The target was an HxlR family transcriptional regulator from Actinomycetes, possibly a single domain of the full protein. Its site was a mostly helical surface with both hydrophobic and charged side chains.

Target sequence: MVTKQFEGLPEDADLRRADSLAREIFSDIANKWALLIIEALSERTLRFNELRTEVQGISHKMLTQNLRMLERNGLVEREVYPTVPPRVEYTLTEPGQGLRATVDAMCDWTQRYLRDIEAARRR

The starting design was a 94-residue helical minibinder: SRRERRRRLRLLLDDFEDDDDDDSEVIKDFLAEALLIFFFVVDLKKKGTFTEKAKAELKTKFYSVVARFIKKTGSKHALLVYVFVKVFDSIVNS

All structures and binding effects described here were computed, and however plausible, none was measured. Each design was made from the template, meaning the best design up to that point, and compared with it. Mutations are always in the binder, and the target's residues are identified as such.

Glu57Asp, in helix 3, left computed binding about level. Neither side chain kept a steady contact with the target, so shortening the acid presumably changed little at the interface. The starting design remained the template.

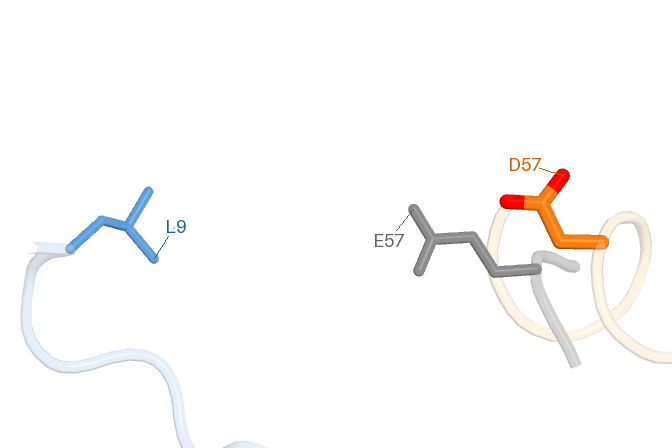
Glu57Asp is shown with target Leu9, with the old side chain in gray, the new one in orange and the target's residues in blue. In every panel, a dashed line is a polar contact in that particular model; the text counts only contacts that most of the models share.

Val87Met, in helix 4, brought a large predicted gain and became the template. Both side chains lay against target Met106 and Trp109, but the longer, flexible methionine may have filled the space between them more completely. Binder Leu12 also gained contact with target Thr110, Val42 with target Thr102 and Ser90 with target Trp109, although Tyr82 lost its contact with that tryptophan.

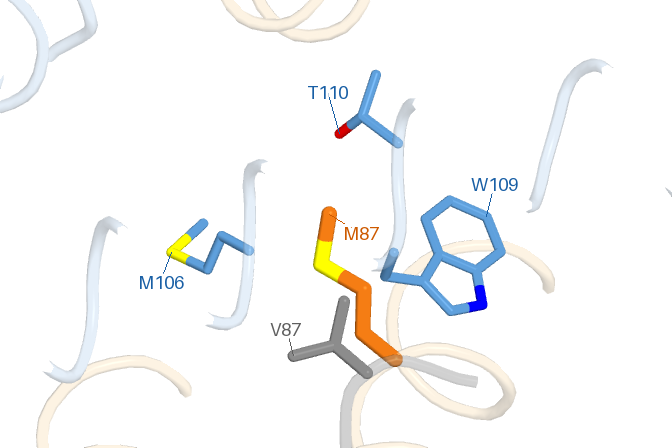
Val87Met is shown with target Met106, Trp109 and Thr110.

Leu79Met, also in helix 4, was predicted to be harmless but no help, and was not kept. Leucine and methionine both only grazed target Tyr113, which suggests that this position had little surface to bury.

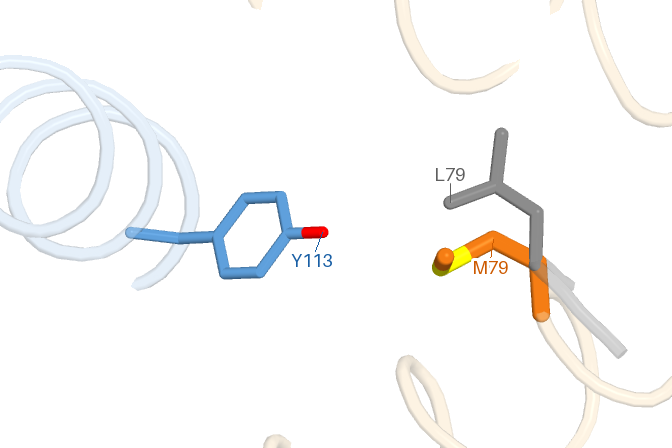
Leu79Met is shown with target Tyr113.

Arg3Thr and Glu17Gln together ranked lower. In helix 1, Arg3 had formed a salt bridge with target Glu54 and rested against target Gln56, whereas threonine hardly reached either. In the following loop, Gln17 kept the hydrogen bond to the backbone of target Lys32 and added one to that of Ala30, but lost the glutamate's close fit against target Asn31 and Lys32. Either mutation could have been responsible.

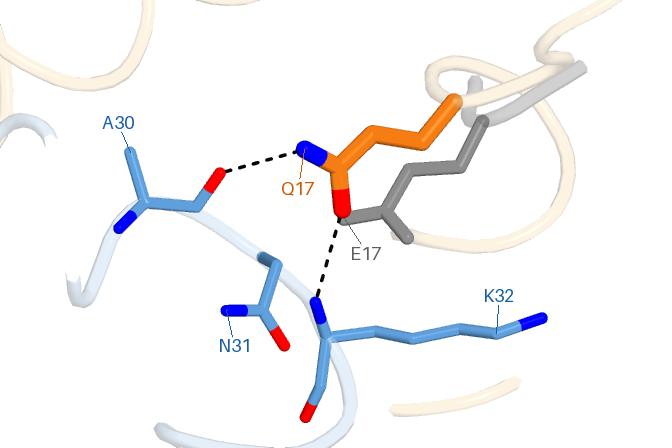
Glu17Gln is shown with target Ala30, Asn31 and Lys32.

With Leu36Phe, in helix 2, computed binding went down. Leucine had touched target Phe26, and the ring extended that contact to target Ala22 and Arg23, while binder Ser90 lost touch with target Trp109. The added bulk may have shifted the binder, but the contacts gave no clear explanation.

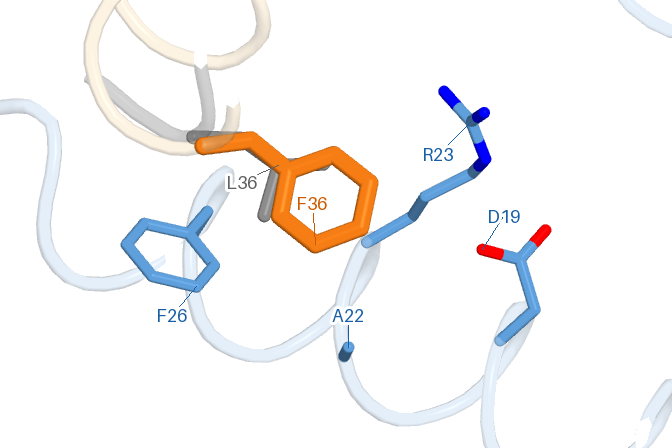
Leu36Phe is shown with target Asp19, Ala22, Arg23 and Phe26.

The pairing of Arg2Tyr and Phe39Val was strongly disfavored by the calculation, which could no longer place the binder reliably. Arg2, in helix 1, had made salt bridges with target Glu39 and Glu43 and a hydrogen bond to target Ser42. Phe39, in helix 2, had sat against target Phe26, Gly98 and Leu99. The design gave up a complementary charge and a large hydrophobic side chain at once, so their costs could not be separated.

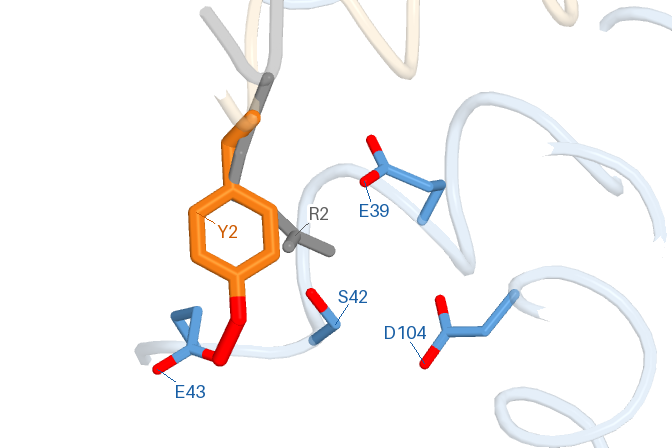
Arg2Tyr is shown with target Glu39, Ser42, Glu43 and Asp104.

Arg7Lys with Ala32Gly ranked about the same as the template, which stayed in place. Either basic residue at position 7 of helix 1 merely brushed target Gln56. In helix 2, glycine gave up the alanine's contact with target Ser27, while binder Leu35 picked up target Ile29. Both mutated positions appeared tolerant of these small changes.

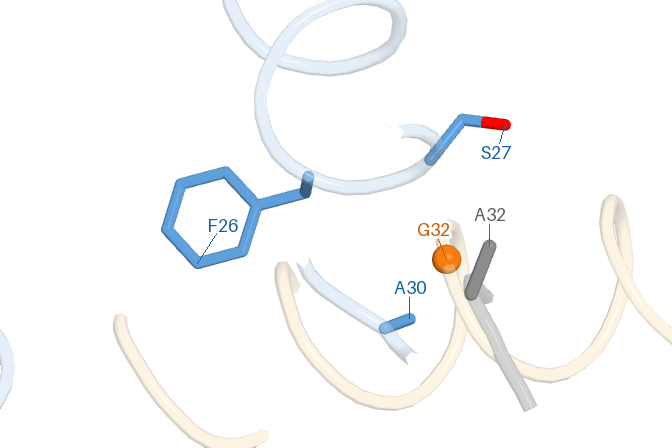
Ala32Gly is shown with target Phe26, Ser27 and Ala30.

Arg6Met combined with Lys28Met produced a large predicted loss, with no dependable model of the complex. Arg6, in helix 1, had formed salt bridges with target Glu39 and Glu54, hydrogen-bonded to the Glu54 backbone and lain along target Leu36 and Ala40. Lys28, in helix 2, had only skimmed target Ser27 and Ala30. That made the loss of arginine the likelier cause, though this design could not isolate it.

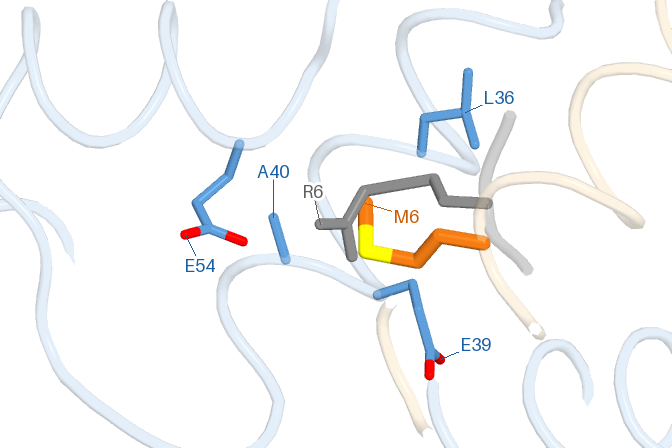
Arg6Met is shown with target Leu36, Glu39, Ala40 and Glu54.

Arg6Gln on its own ranked far lower. Glutamine touched target Leu36 and hydrogen-bonded to its backbone, but the salt bridges to target Glu39 and Glu54 were gone. A neutral polar side chain apparently could not replace a long, positive one between these acids, which would also account for the methionine result.

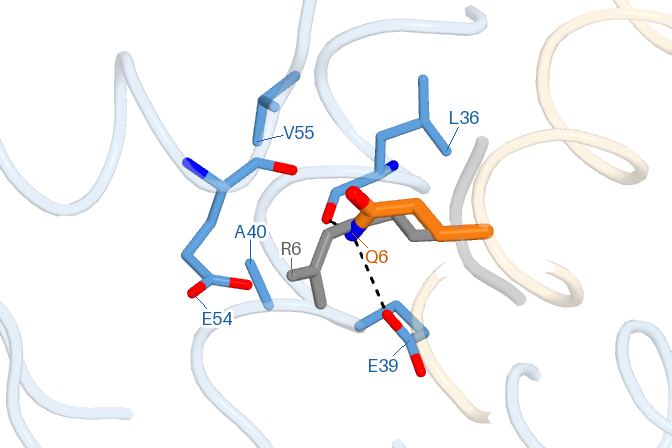
Arg6Gln is shown with target Leu36, Glu39, Ala40, Glu54 and Val55.

Lys28His and Lys86Gly were jointly favored by the calculation, and both entered the template. Where lysine had made only glancing contact, His28 settled against target Ser27 and Ala30 and hydrogen-bonded to the Ser27 backbone. In helix 4, Gly86 exchanged the lysine's side-chain contact with target Trp109 for a hydrogen bond from its own backbone. A closer fit at either place was plausible, and neither mutation was tested alone.

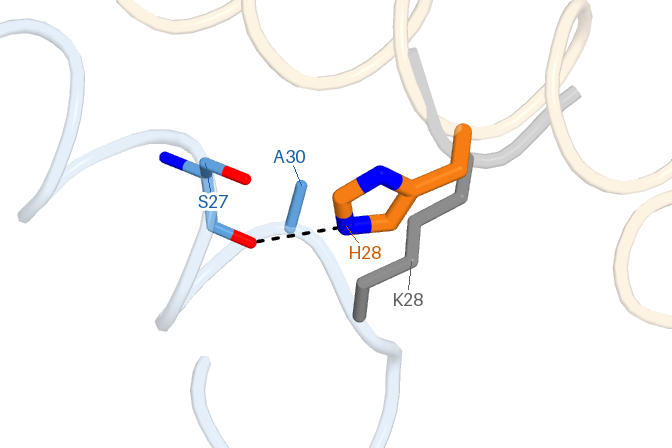
Lys28His is shown with target Ser27 and Ala30.

Arg5Tyr, in helix 1, was predicted to be harmful. Arginine had made salt bridges with target Glu39, Asp104 and Asp108. Tyrosine lay against target Cys107, Asp108 and Gln111 and hydrogen-bonded to Asp108 and the Asp104 backbone, but these contacts seemingly did not make up for the missing charge.

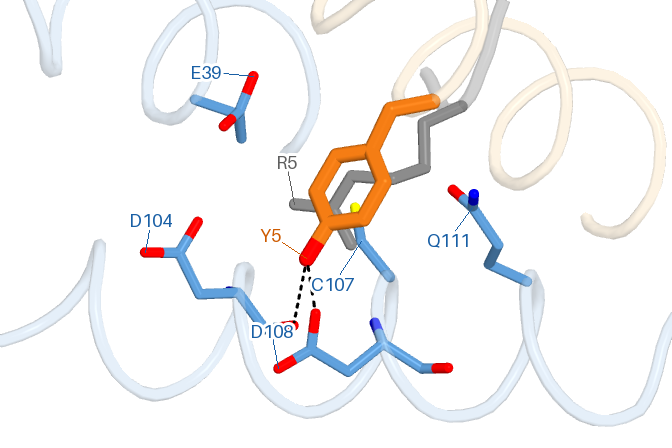
Arg5Tyr is shown with target Glu39, Asp104, Cys107, Asp108 and Gln111.

Leu35Phe, in helix 2, resulted in a predicted loss. The ring met the same residues as leucine had, namely the target's Phe26, Ala30, Leu35 and Met106. The contacts did not explain the loss, though a space already well filled by leucine may have been crowded.

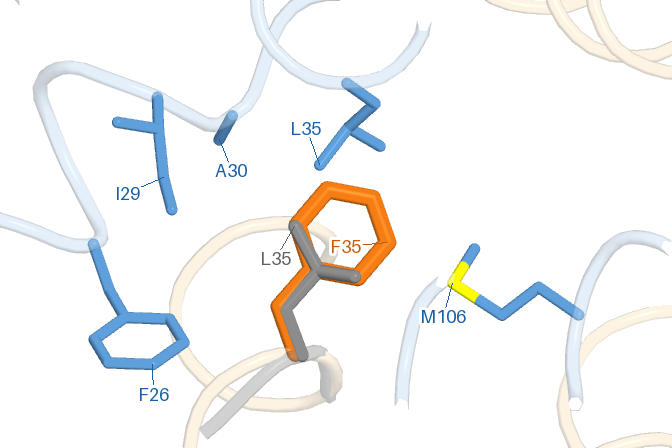
Leu35Phe is shown with target Phe26, Ile29, Ala30, Leu35 and Met106.

Phe38Trp, one turn along the same helix, sent computed binding sharply down. Tryptophan kept the contact with target Met106 and added target Thr102. In helix 1, however, Arg2 lost its salt bridge to target Asp104, Arg5 its contact with target Gln111 and Arg10 its contact with target Trp33, while other contacts formed. The larger ring may have displaced that helix.

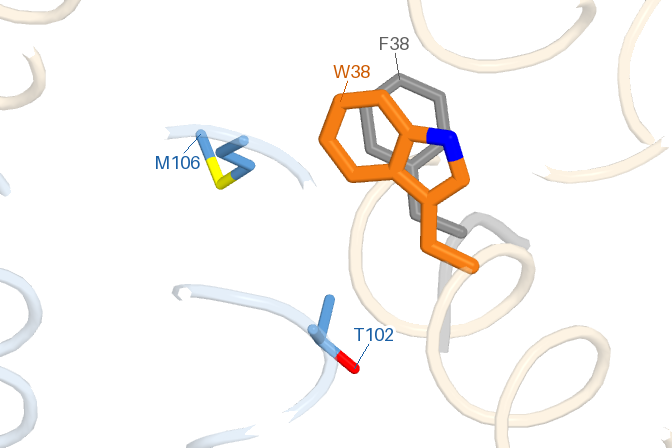
Phe38Trp is shown with target Thr102 and Met106.

Glu17Tyr was disfavored by the calculation. Tyrosine covered target Ala30, Asn31 and Lys32, but hydrogen-bonded to the backbones of Ala30 and Asn31 instead of Lys32. Like the earlier glutamine, it removed a negative charge from beside that lysine, which may have outweighed the added surface.

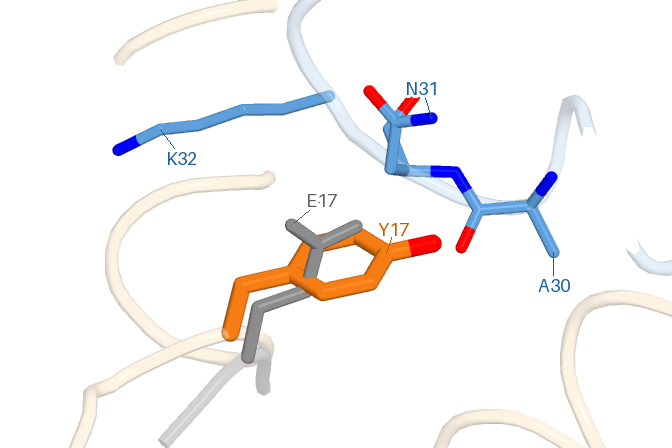
Glu17Tyr is shown with target Ala30, Asn31 and Lys32.

The design carrying Phe84Asn, in helix 4, ranked lower. Phenylalanine had rested on target Met106, whereas asparagine made no lasting contact with the target. The small polar side chain probably left a gap in the hydrophobic cluster around that methionine.

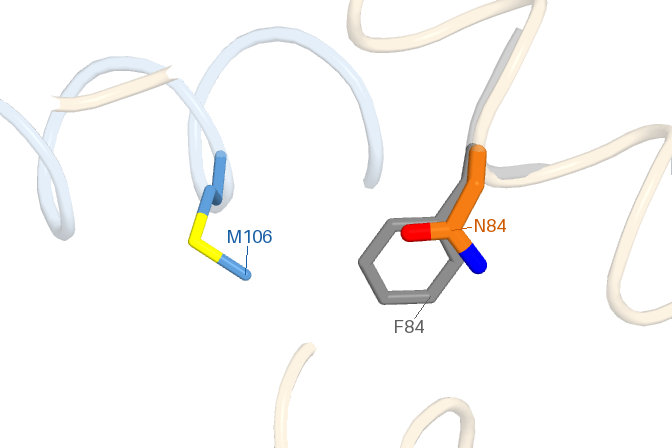
Phe84Asn is shown with target Met106.

For Leu13Ile plus Glu17Asp, the predicted loss was large. Ile13, in helix 1, kept the leucine's contact with target Lys32 and added target Leu35. Asp17 retained the charge but scarcely reached target Lys32, losing the backbone hydrogen bond and the contact with target Asn31. Length may therefore matter alongside charge at position 17, although isoleucine, being less suited to a helix, could also have contributed.

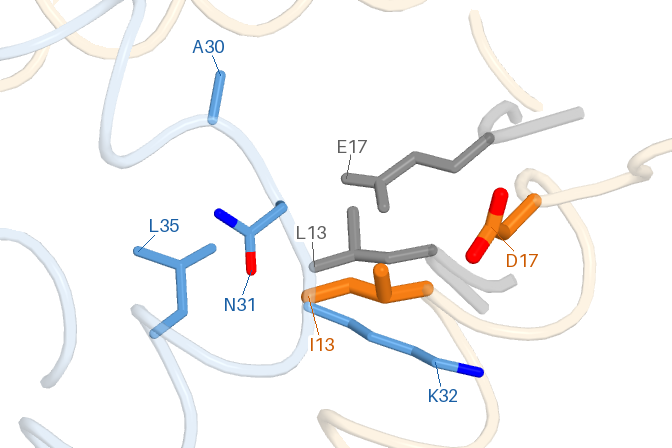
Leu13Ile and Glu17Asp are shown with target Ala30, Asn31, Lys32 and Leu35.

Arg5Asn lowered computed binding. The short amide made only faint contact with target Gln111 and lost the arginine's salt bridges to target Glu39, Asp104 and Asp108. A new hydrogen bond from binder Arg8 to target Gln111 did not compensate. As with tyrosine, the missing positive charge was the likely cause.

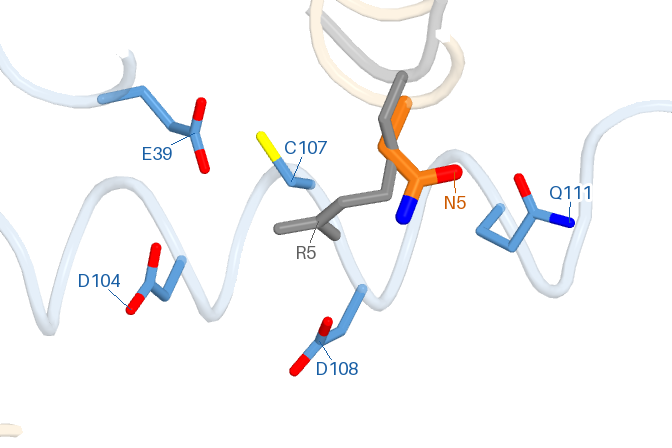
Arg5Asn is shown with target Glu39, Asp104, Cys107, Asp108 and Gln111.

Leu9Phe, in helix 1, was predicted to be helpful and was kept. Leucine had touched target Leu36 and Cys107. Phenylalanine gave up the former, retained the latter and reached target Leu35, Met106 and Thr110, suggesting that this hydrophobic hollow had room for a ring. Binder Arg8 also gained a salt bridge with target Glu118.

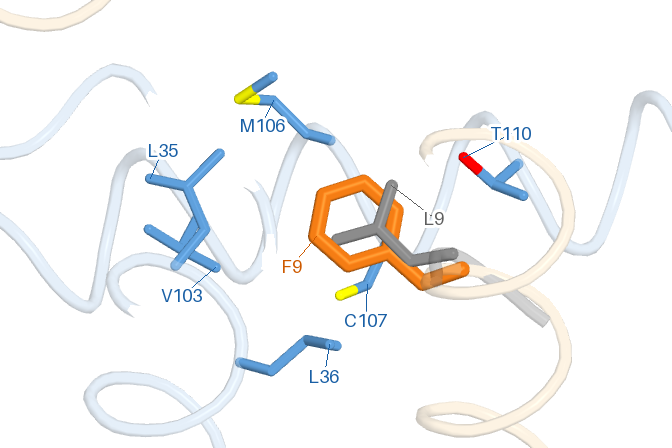
Leu9Phe is shown with target Leu35, Leu36, Val103, Met106, Cys107 and Thr110.

This last design was the best overall, carrying Leu9Phe, Lys28His, Lys86Gly and Val87Met. It ranked far higher than the starting design, and its interface was predicted with confidence.

Final sequence: SRRERRRRFRLLLDDFEDDDDDDSEVIHDFLAEALLIFFFVVDLKKKGTFTEKAKAELKTKFYSVVARFIKKTGSKHALLVYVFVGMFDSIVNS

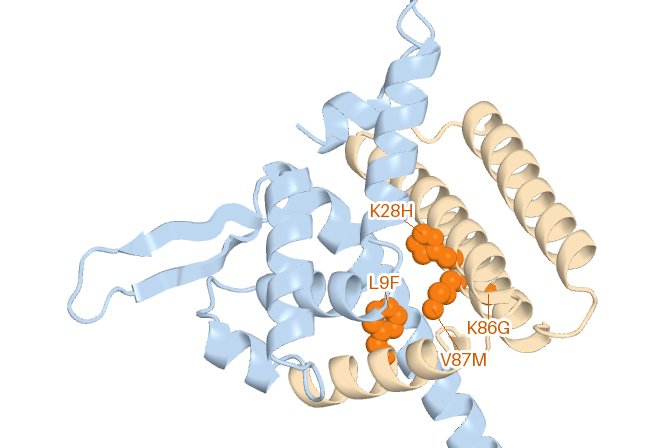
The final complex is shown with the target in pale blue, the binder in pale orange and the side chains that differ from the start as orange spheres.

For this target, the predictions favored long, positive side chains on helix 1 facing the acidic patch formed by target Glu39, Glu43, Glu54, Asp104 and Asp108. Arginine was preferred at position 5 and especially at 6. Arg2 and Arg3 also made salt bridges, but were changed only in pairs of mutations. Beside target Lys32, every design that replaced Glu17 ranked lower, although only tyrosine was tested alone.

The predictions also favored closely fitted hydrophobic side chains around target Phe26, Leu35, Met106 and Trp109: phenylalanine at binder positions 9, 38 and 84, methionine at 87, and leucine at 35 and 36. Phe39 probably belonged in this group, and His28 and Gly86 were supported as a pair. Conservative changes at positions 7, 32, 57 and 79 made little difference. On these calculations, a binder should avoid neutralizing the helix 1 arginines that face acids, putting a small polar residue at 84, or enlarging positions 35, 36 and 38, where extra bulk ranked lower even when it touched more of the target.